# Side-chain replacements in a minibinder against the organic hydroperoxide resistance regulator

The target is the organic hydroperoxide resistance transcriptional regulator, a bacterial protein that senses organic peroxides. Its site is mostly helical, with an exposed aromatic patch, a group of basic side chains and an acidic loop.

Target sequence: MALESKSVSTQLSFALYGAANRMVRLHKPFLEPLGLTFPQYLVILALLEGAPLSVGELGARLDMDTGTITPLVKRLEVAGFVTRKRDPADERRVLVDLTSRGRALEAKVRGISGKIKTACQLTDRGLDDLRRTLEALAHPADE

Starting binder, 70 residues: SSEEEDAEIDREAEMFIRRARSEFGLSDDETAALRRIAEQQAEEAKKNPEGRMMMRLQQKLFMRLMRALQ

Modelled complex:
């Protein structure tokens, strides 16, 4: 009787949670041939947009705390995709940069967006509109 | 072991569902809907390297959205 009586907060939150789960599943077949997990893919994307980044800057961009981002970066280093180097200007910071092997992934990693758009049957405009809405929810620009 | 990690993933999903129900006053129907999504996520987490990490991040997303959109 009240099965469809749900708050807007609940309906939107459930939809976004389910969609996030599906996005991870959709990426898996494209990431496995590259040897990447989904969180590793996100780190590679962030570094392709501007490296080096500190571990802290990576965590902030990806909304990951230290306990999450640090082991993720260490696994990428073991896999040979990134280096970690103490910041000579601030010894408390660790700088992360792509190796030549990590940088060589660029074309394939950037191409995954097109494959996901096709799998979701989204237009370029639809995807861009959705991205902007989600960014506004995660990072409200107005003070 | 793999079975022990799977059991921990299931426990984390159950704790997440109980926390969400308590914090947001979810109805039985809403709790059942959340459970279906969270259990699917738990099954996917068992199949992927770092899947437990992704599960926790996505549970955090849900909690943040619920708090922000009240």
């Amino acid at each position: 009787m009240a099965l469809e009586s749900k708050s807007v907060s609940t309906q939107l939150s459930f939809a976004l949670y389910g969609a996030a789960n599906r996005m991870v599943r959709l990426h898996k077949p494209f990431l496995e041939p590259l040897g990447l997990t989904f969180p590793q893919y996100l780190v590679i994307l962030a570094l392709l947009e501007g490296a080096p980044l500190s571990v802290g800057e990576l965590g902030a961009r990806l909304d990951m705390d230290t306990g999450t981002i640090t082991p993720l970066v260490k696994r990428l280093e073991v896999a040979g995709f990134v280096t970690r180097k103490r910041d000579p200007a601030d010894e408390r910071r660790v700088l992360v940069d792509l190796t030549s092997r990590g940088r060589a992934l660029e074309a394939k990693v950037r191409g995954i967006s097109g494959k996901i758009k096709t799998a979701c049957q989204l237009t370029d405009r639809g995807l861009d509109d959705l991205r902007r809405t989600l960014e506004a929810l995660a990072h409200p620009a107005d003070e | 072991s793999s079975e022990e990690e799977d059991a921990e993933i299931d426990r984390e999903a159950e704790m997440f569902i109980r926390r969400a129900r308590s914090e947001f006053g979810l109805s039985d129907d809403e709790t059942a809907a959340l459970r279906r999504i969270a259990e699917q996520q738990a099954e996917e987490a068992k199949k992927n390297p770092e899947g437990r990490m992704m599960m926790r991040l996505q549970q955090k997303l849900f909690m943040r959205l619920m708090r922000a959109l009240q």

Binder helices 2 and 3 lie against the target helix that carries F14, Y17 and N21. The end of helix 2 and the following loop face the target's basic R25, K28 and R75, while helix 3 also passes the target loop containing D63.

All structures and changes in binding described here come from computation, and none has been checked by experiment. Each variant makes one replacement in the current lead, which is initially the starting design.

## Q41N

Binder Q41, in helix 2, rests against target Y17 and N21 and hydrogen-bonds to both. Shortening it to asparagine leaves predicted binding about the same. N41 keeps only the bond to Y17, but neighboring contacts shift, and binder Q58 now bonds to target N21, which may compensate. The starting design remains the current lead.

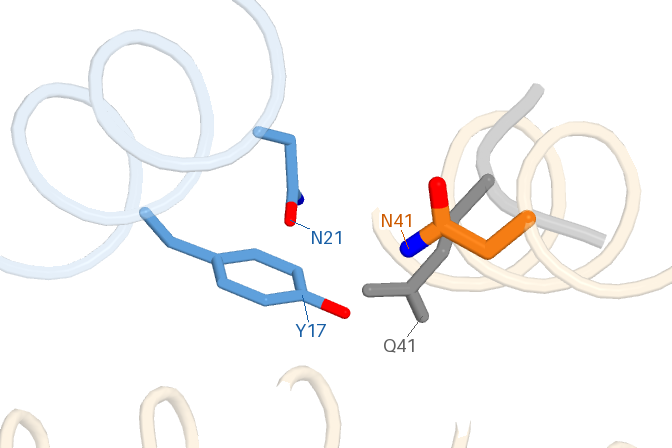
Q41N beside target Y17 and N21, with the old side chain in gray, the new one in orange and target residues in blue. Throughout, dashed lines are the polar contacts of just the one model drawn; only those that persist from model to model count as bonds in the text.

## K47E

K47, at the end of binder helix 2, only grazes target K28. Reversing its charge is computed to be favorable. E47 forms a salt bridge with K28, and binder E44 gains one with target R25. The likely benefit is attraction where like charges previously faced each other. K47E is carried forward.

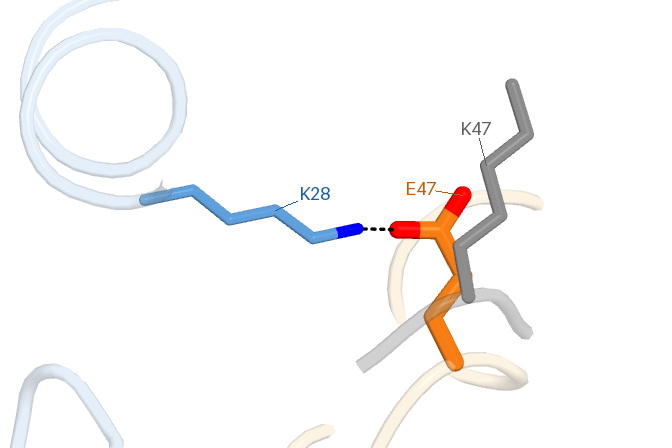
K47E shown with target K28.

## E30Q

In helix 2, binder E30 sits at the fringe of target K6, T10 and F14. The glutamine variant scores about level with the current lead and is not kept. Q30 settles against T10, and the charge here appears to matter little.

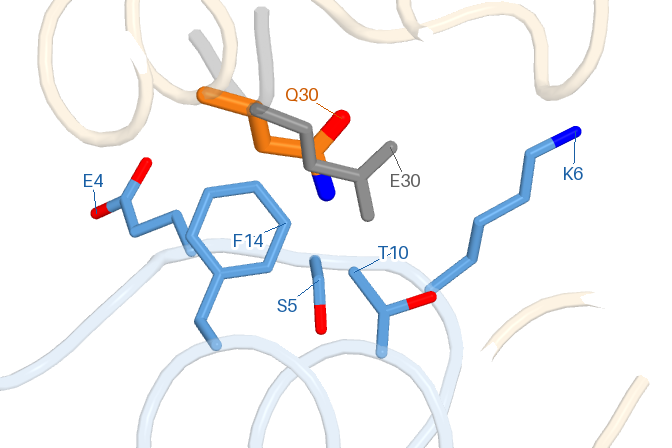
E30Q among target residues including K6, T10 and F14.

## Q40E

The binder's Q40, also in helix 2, hydrogen-bonds to target R25. Glutamate is expected to leave affinity essentially unchanged, so glutamine stays. E40 makes only slight contact with target N21 and R25, and binder E44 loses its salt bridge to R25. An added acid near a basic residue does not necessarily pair with it.

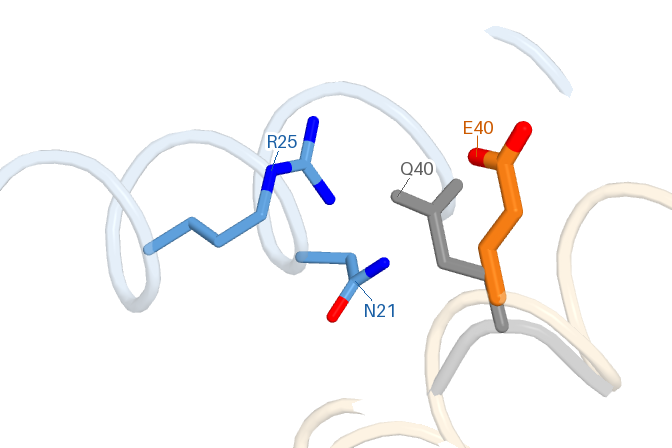
Q40E near target N21 and R25.

## E50L

E50, in the binder's loop, hydrogen-bonds to target T37 and Q40, lies against P39 and L72, and forms a salt bridge with R75. With leucine here, predicted binding is far weaker, and E50 is retained. The complex cannot be modelled with confidence, so there are no new contacts to interpret. Leucine can supply neither hydrogen bonds nor charge through its side chain, which plausibly removes an anchor.

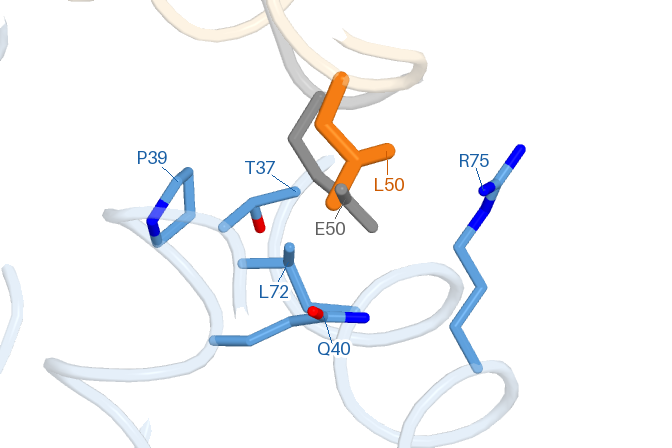
E50L with target T37, P39, Q40, L72 and R75.

## R64F

Binder R64 reaches from helix 3 to form a salt bridge with target D63. Phenylalanine scores below the current lead and is set aside. The ring finds no stable partner on the target, and a new backbone hydrogen bond from binder L65 to target S13 apparently fails to offset the lost charge pair.

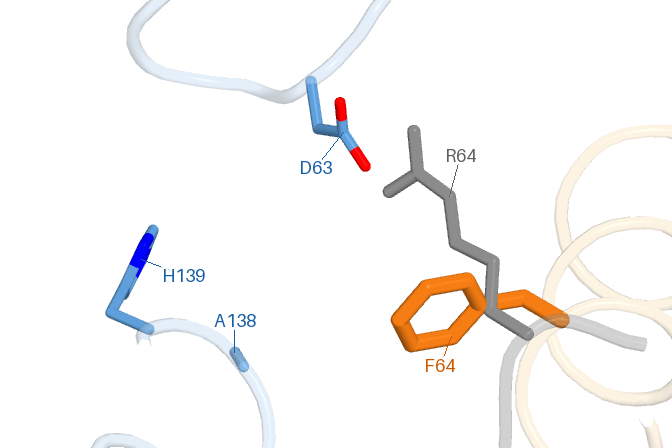
R64F with target D63, A138 and H139.

## L34F

L34, in binder helix 2, sits on the rings of target F14 and Y17. Enlarging it to phenylalanine is expected to reduce affinity, so leucine stays. F34 touches the same rings, but binder A33 loses contact with F14 and binder Q41 loses its hold on Y17. The extra bulk probably disturbs the fit of its neighbors.

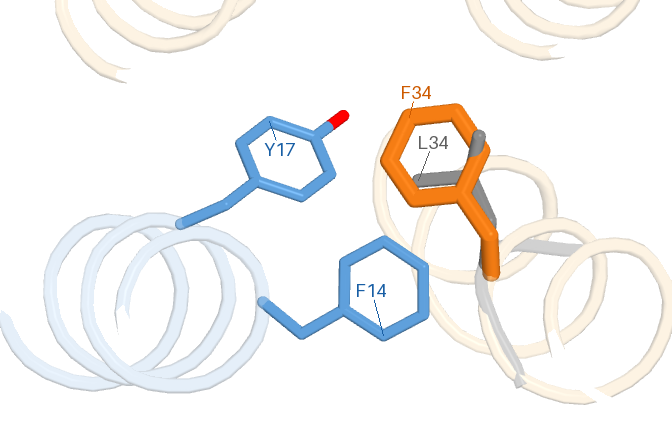
L34F against target F14 and Y17.

## D29E

Binder D29, early in helix 2, has no persistent contact with the target. Lengthening it to glutamate is computed to be neutral. E29 reaches target L3, while binder E44 packs less closely with target R25. The new contact seems too peripheral to matter, and the current lead stands.

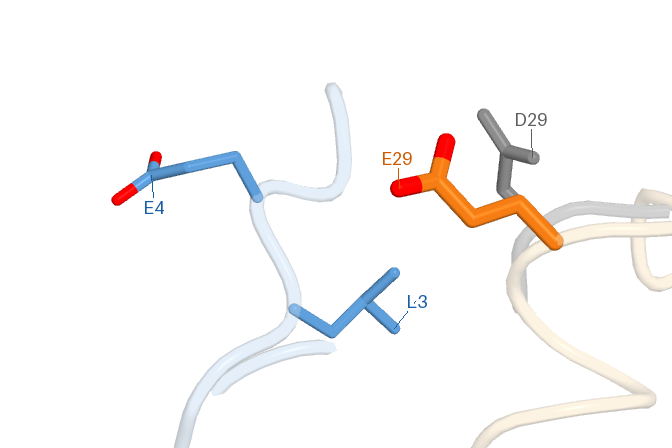
D29E near target L3 and E4.

## R64H

This variant puts histidine in place of the helix 3 arginine that pairs with target D63. It is inferior by the score and is dropped. Like phenylalanine, H64 makes no lasting target contact. Histidine is shorter and mostly uncharged, so both results suggest that this position needs reach and positive charge.

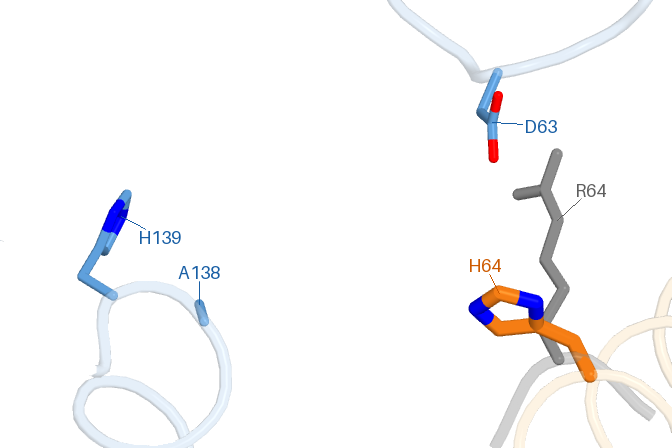
R64H with target D63, A138 and H139.

## I37F

In the current lead, I37 of helix 2 nestles against target Y17 and G18. Predicted binding is weaker with phenylalanine, and isoleucine is kept. F37 has the same partners, so the contacts do not explain the loss. A rigid ring may simply fit this space less well.

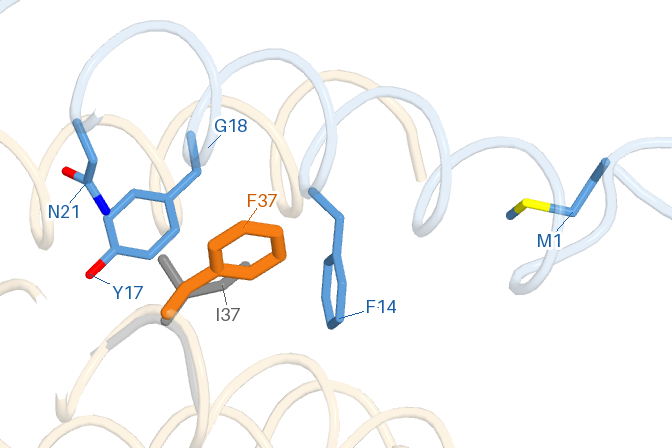
I37F among target residues including F14, Y17, G18 and N21.

## E30F

Binder E30, loosely touching target K6, T10 and F14, is now replaced by phenylalanine. The change is computed to be unfavorable and is not adopted. F30 lies against T10 and F14, while binder E44 loses its packing with target R25. Since glutamine is tolerated, ring size or lost polarity is a likelier cause than lost charge.

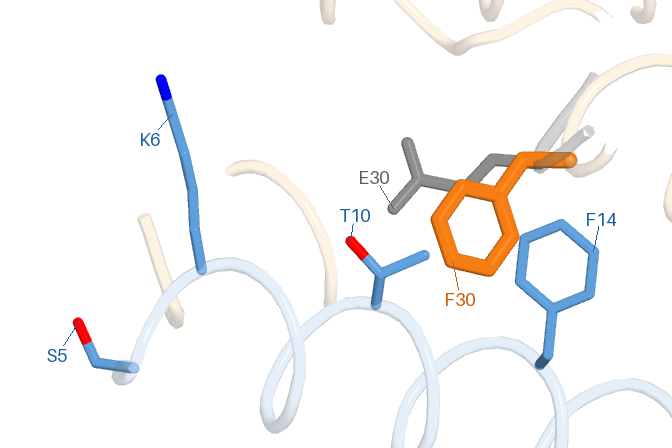
E30F beside target S5, K6, T10 and F14.

## E44Q

E44, in binder helix 2, lies along target R25 and forms a salt bridge with it. Glutamine makes no appreciable difference to the score, and E44 remains. Q44 still contacts R25 and hydrogen-bonds to the side chain and backbone of target N21, while binder Q41 and Q58 give up interactions with N21. Gains and losses seem to cancel.

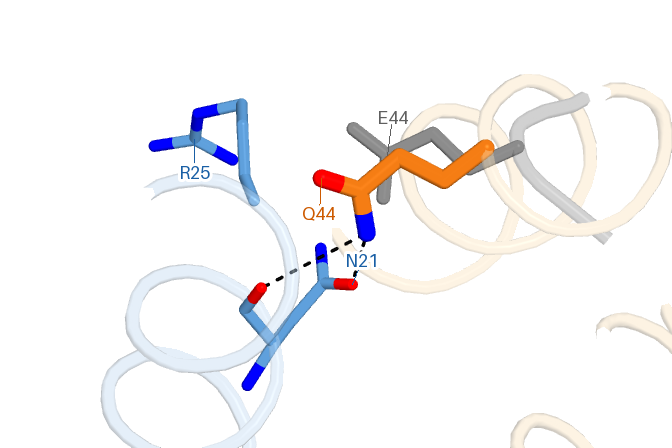
E44Q with target N21 and R25.

## E50S

Serine replaces the binder's loop glutamate, which engages target T37, P39, Q40, L72 and R75. The variant scores below the current lead and is discarded. S50 preserves the hydrogen bond to T37 and contact with P39 but does not reach the others. Keeping part of the polar network may be why it suffers less than leucine.

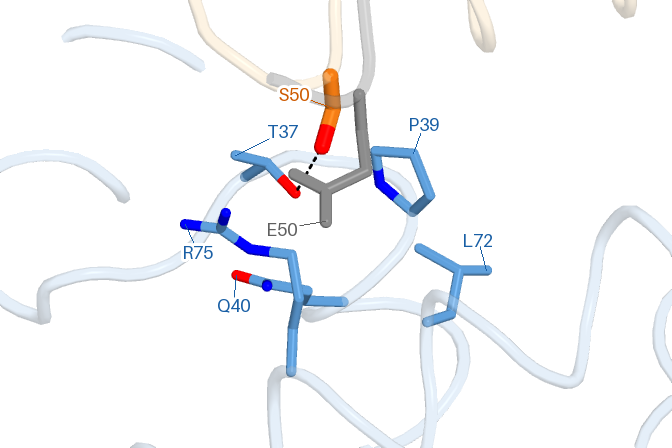
E50S with target T37, P39, Q40, L72 and R75.

## A33R

The small A33 of binder helix 2 touches target L3 and F14. Predicted binding is similar with arginine, which is not carried forward. R33 keeps only the F14 contact and finds no charged partner, so its tip presumably points into solvent.

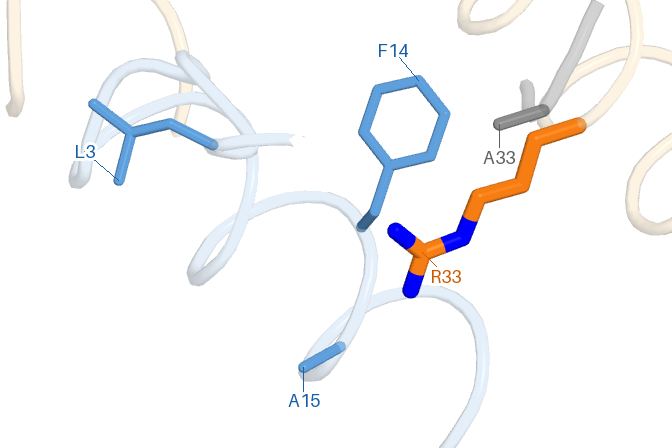
A33R beside target L3, F14 and A15.

## E50Y

Here tyrosine takes the place of binder E50, the hydrogen-bond partner of target T37 and Q40 and the counter-charge to R75. It is expected to reduce affinity sharply, and the current lead is unchanged. As with leucine, no reliable bound arrangement emerges. Together with serine, these variants suggest that losing the carboxylate is costly and that uncharged bulk adds to the cost.

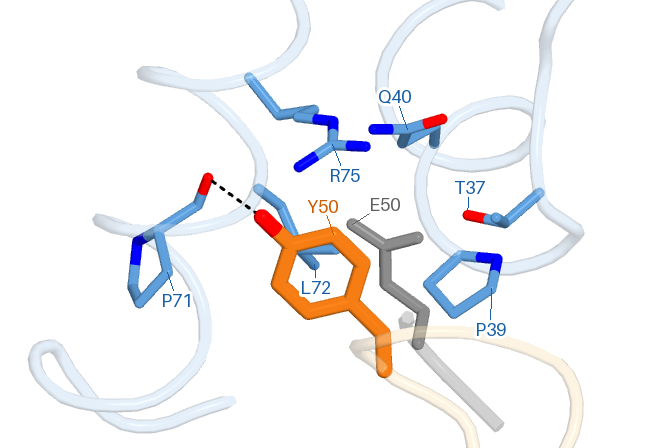
E50Y with target T37, P39, Q40, P71, L72 and R75.

## N48D

Binder N48, in the loop, leans on target T37 in the current lead. Aspartate is superior by the score. D48 only brushes T37, so direct contacts do not account for the gain. One possibility is longer-range attraction to the basic surface around target K28. The current lead becomes K47E+N48D.

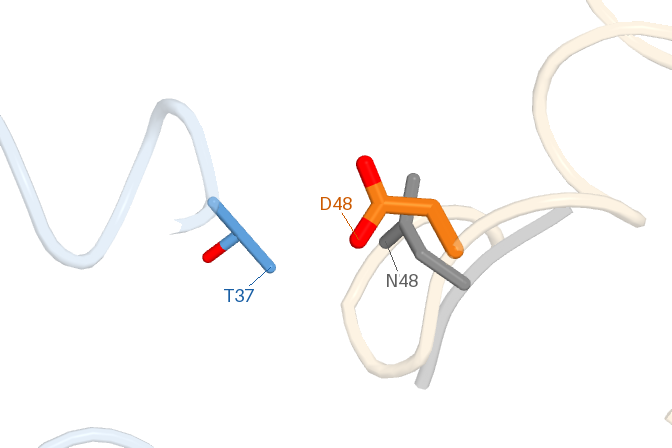
N48D next to target T37.

## M53E

M53, early in binder helix 3, fits against target P39, T68 and L72. Glutamate is computed to be unfavorable, so methionine stays. E53 keeps T68 and forms a salt bridge with target R75, and binder D48 pairs with target K28. However, E53 no longer touches P39 or L72, and binder L57 leaves T68. The nonpolar packing appears to be worth more than the new charge pairs.

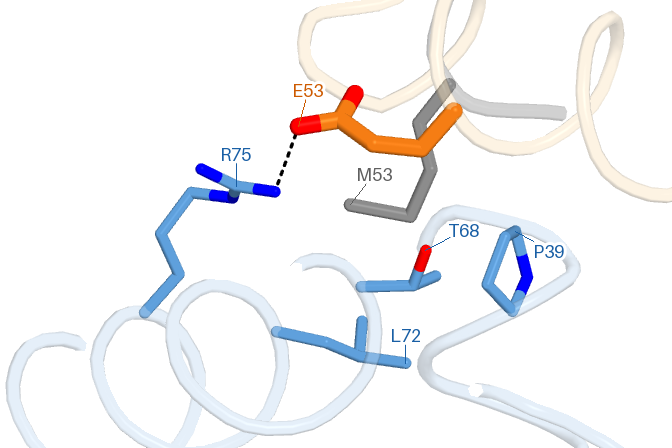
M53E among target P39, T68, L72 and R75.

## Q58R

Binder Q58, in the middle of helix 3, contacts target Y17 and N21. The arginine variant scores below the current lead and is not retained. R58 adds packing with target A20 and V24 and a hydrogen bond to N21, so the contacts alone do not explain the result. Partly burying a positive charge without an acidic partner may be the penalty.

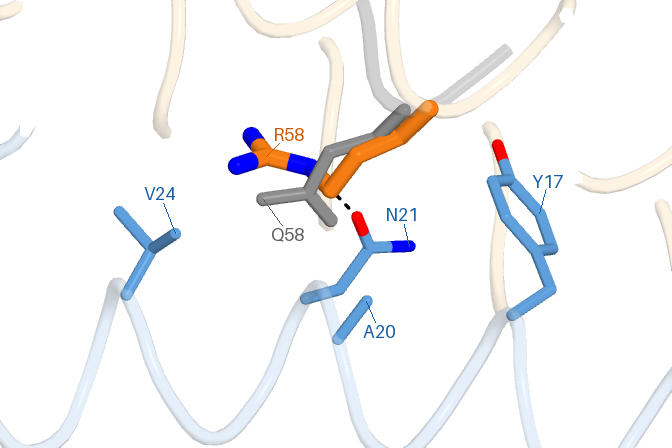
Q58R with target Y17, A20, N21 and V24.

## L61R

L61, in binder helix 3, makes only glancing contact with target A20. With arginine, predicted binding is far stronger. R61 lies against target D63, forms a salt bridge with it, and hydrogen-bonds to the backbone of target L62 and D63. A little-used position probably becomes an anchor on the acidic loop, outweighing some packing lost by binder L57 and Q58. L61R joins the current lead.

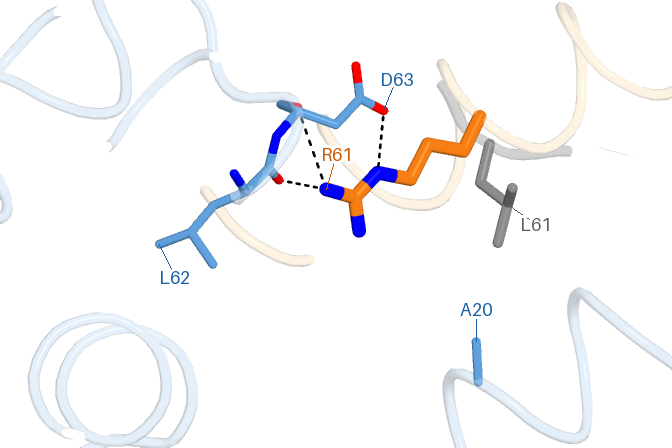
L61R with target A20, L62 and D63.

## K47E+N48D+L61R

The best design of the series combines these replacements and scores far above the starting design, with a confidently predicted interface.

Final sequence: SSEEEDAEIDREAEMFIRRARSEFGLSDDETAALRRIAEQQAEEAKEDPEGRMMMRLQQKRFMRLMRALQ

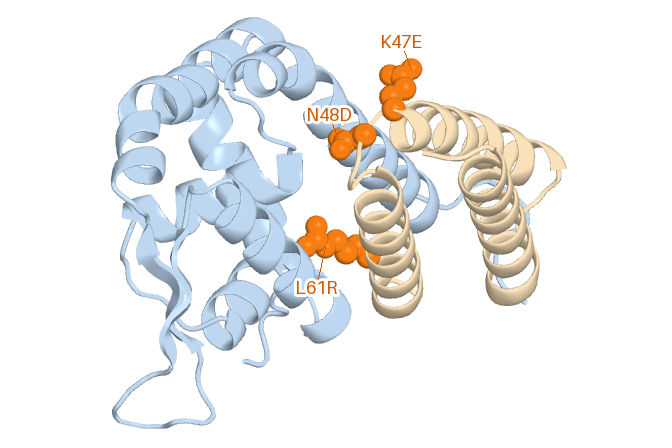
The whole final complex, with the target in pale blue, the binder in pale orange and the side chains of K47E+N48D+L61R as orange spheres.

The predictions favor a closely fitted, largely nonpolar center. Binder L34, I37 and F62 cover the target's F14 and Y17 patch, with binder Q41 and Q58 alongside. Binder M53 and M54 pack around target P39. F62 and M54 are never varied, so their roles rest on modelled contacts alone.

Around that center, the predictions favor charge matched to each part of the target. The basic side prefers acids at binder positions 47, 48 and 50, with E50, bound to target T37 and R75, the most sensitive position tested. The acidic loop prefers arginine at binder positions 61 and 64, both reaching target D63, while binder K60 pairs with target D65 in the final model.

Binder positions 29, 33, 40, 41 and 44 tolerate the replacements tried without a computed gain, as does position 30 with glutamine. The changes to avoid, by these predictions, are phenylalanine at 30, 34 or 37, glutamate at 53, arginine at 58, and giving up E50 or R64.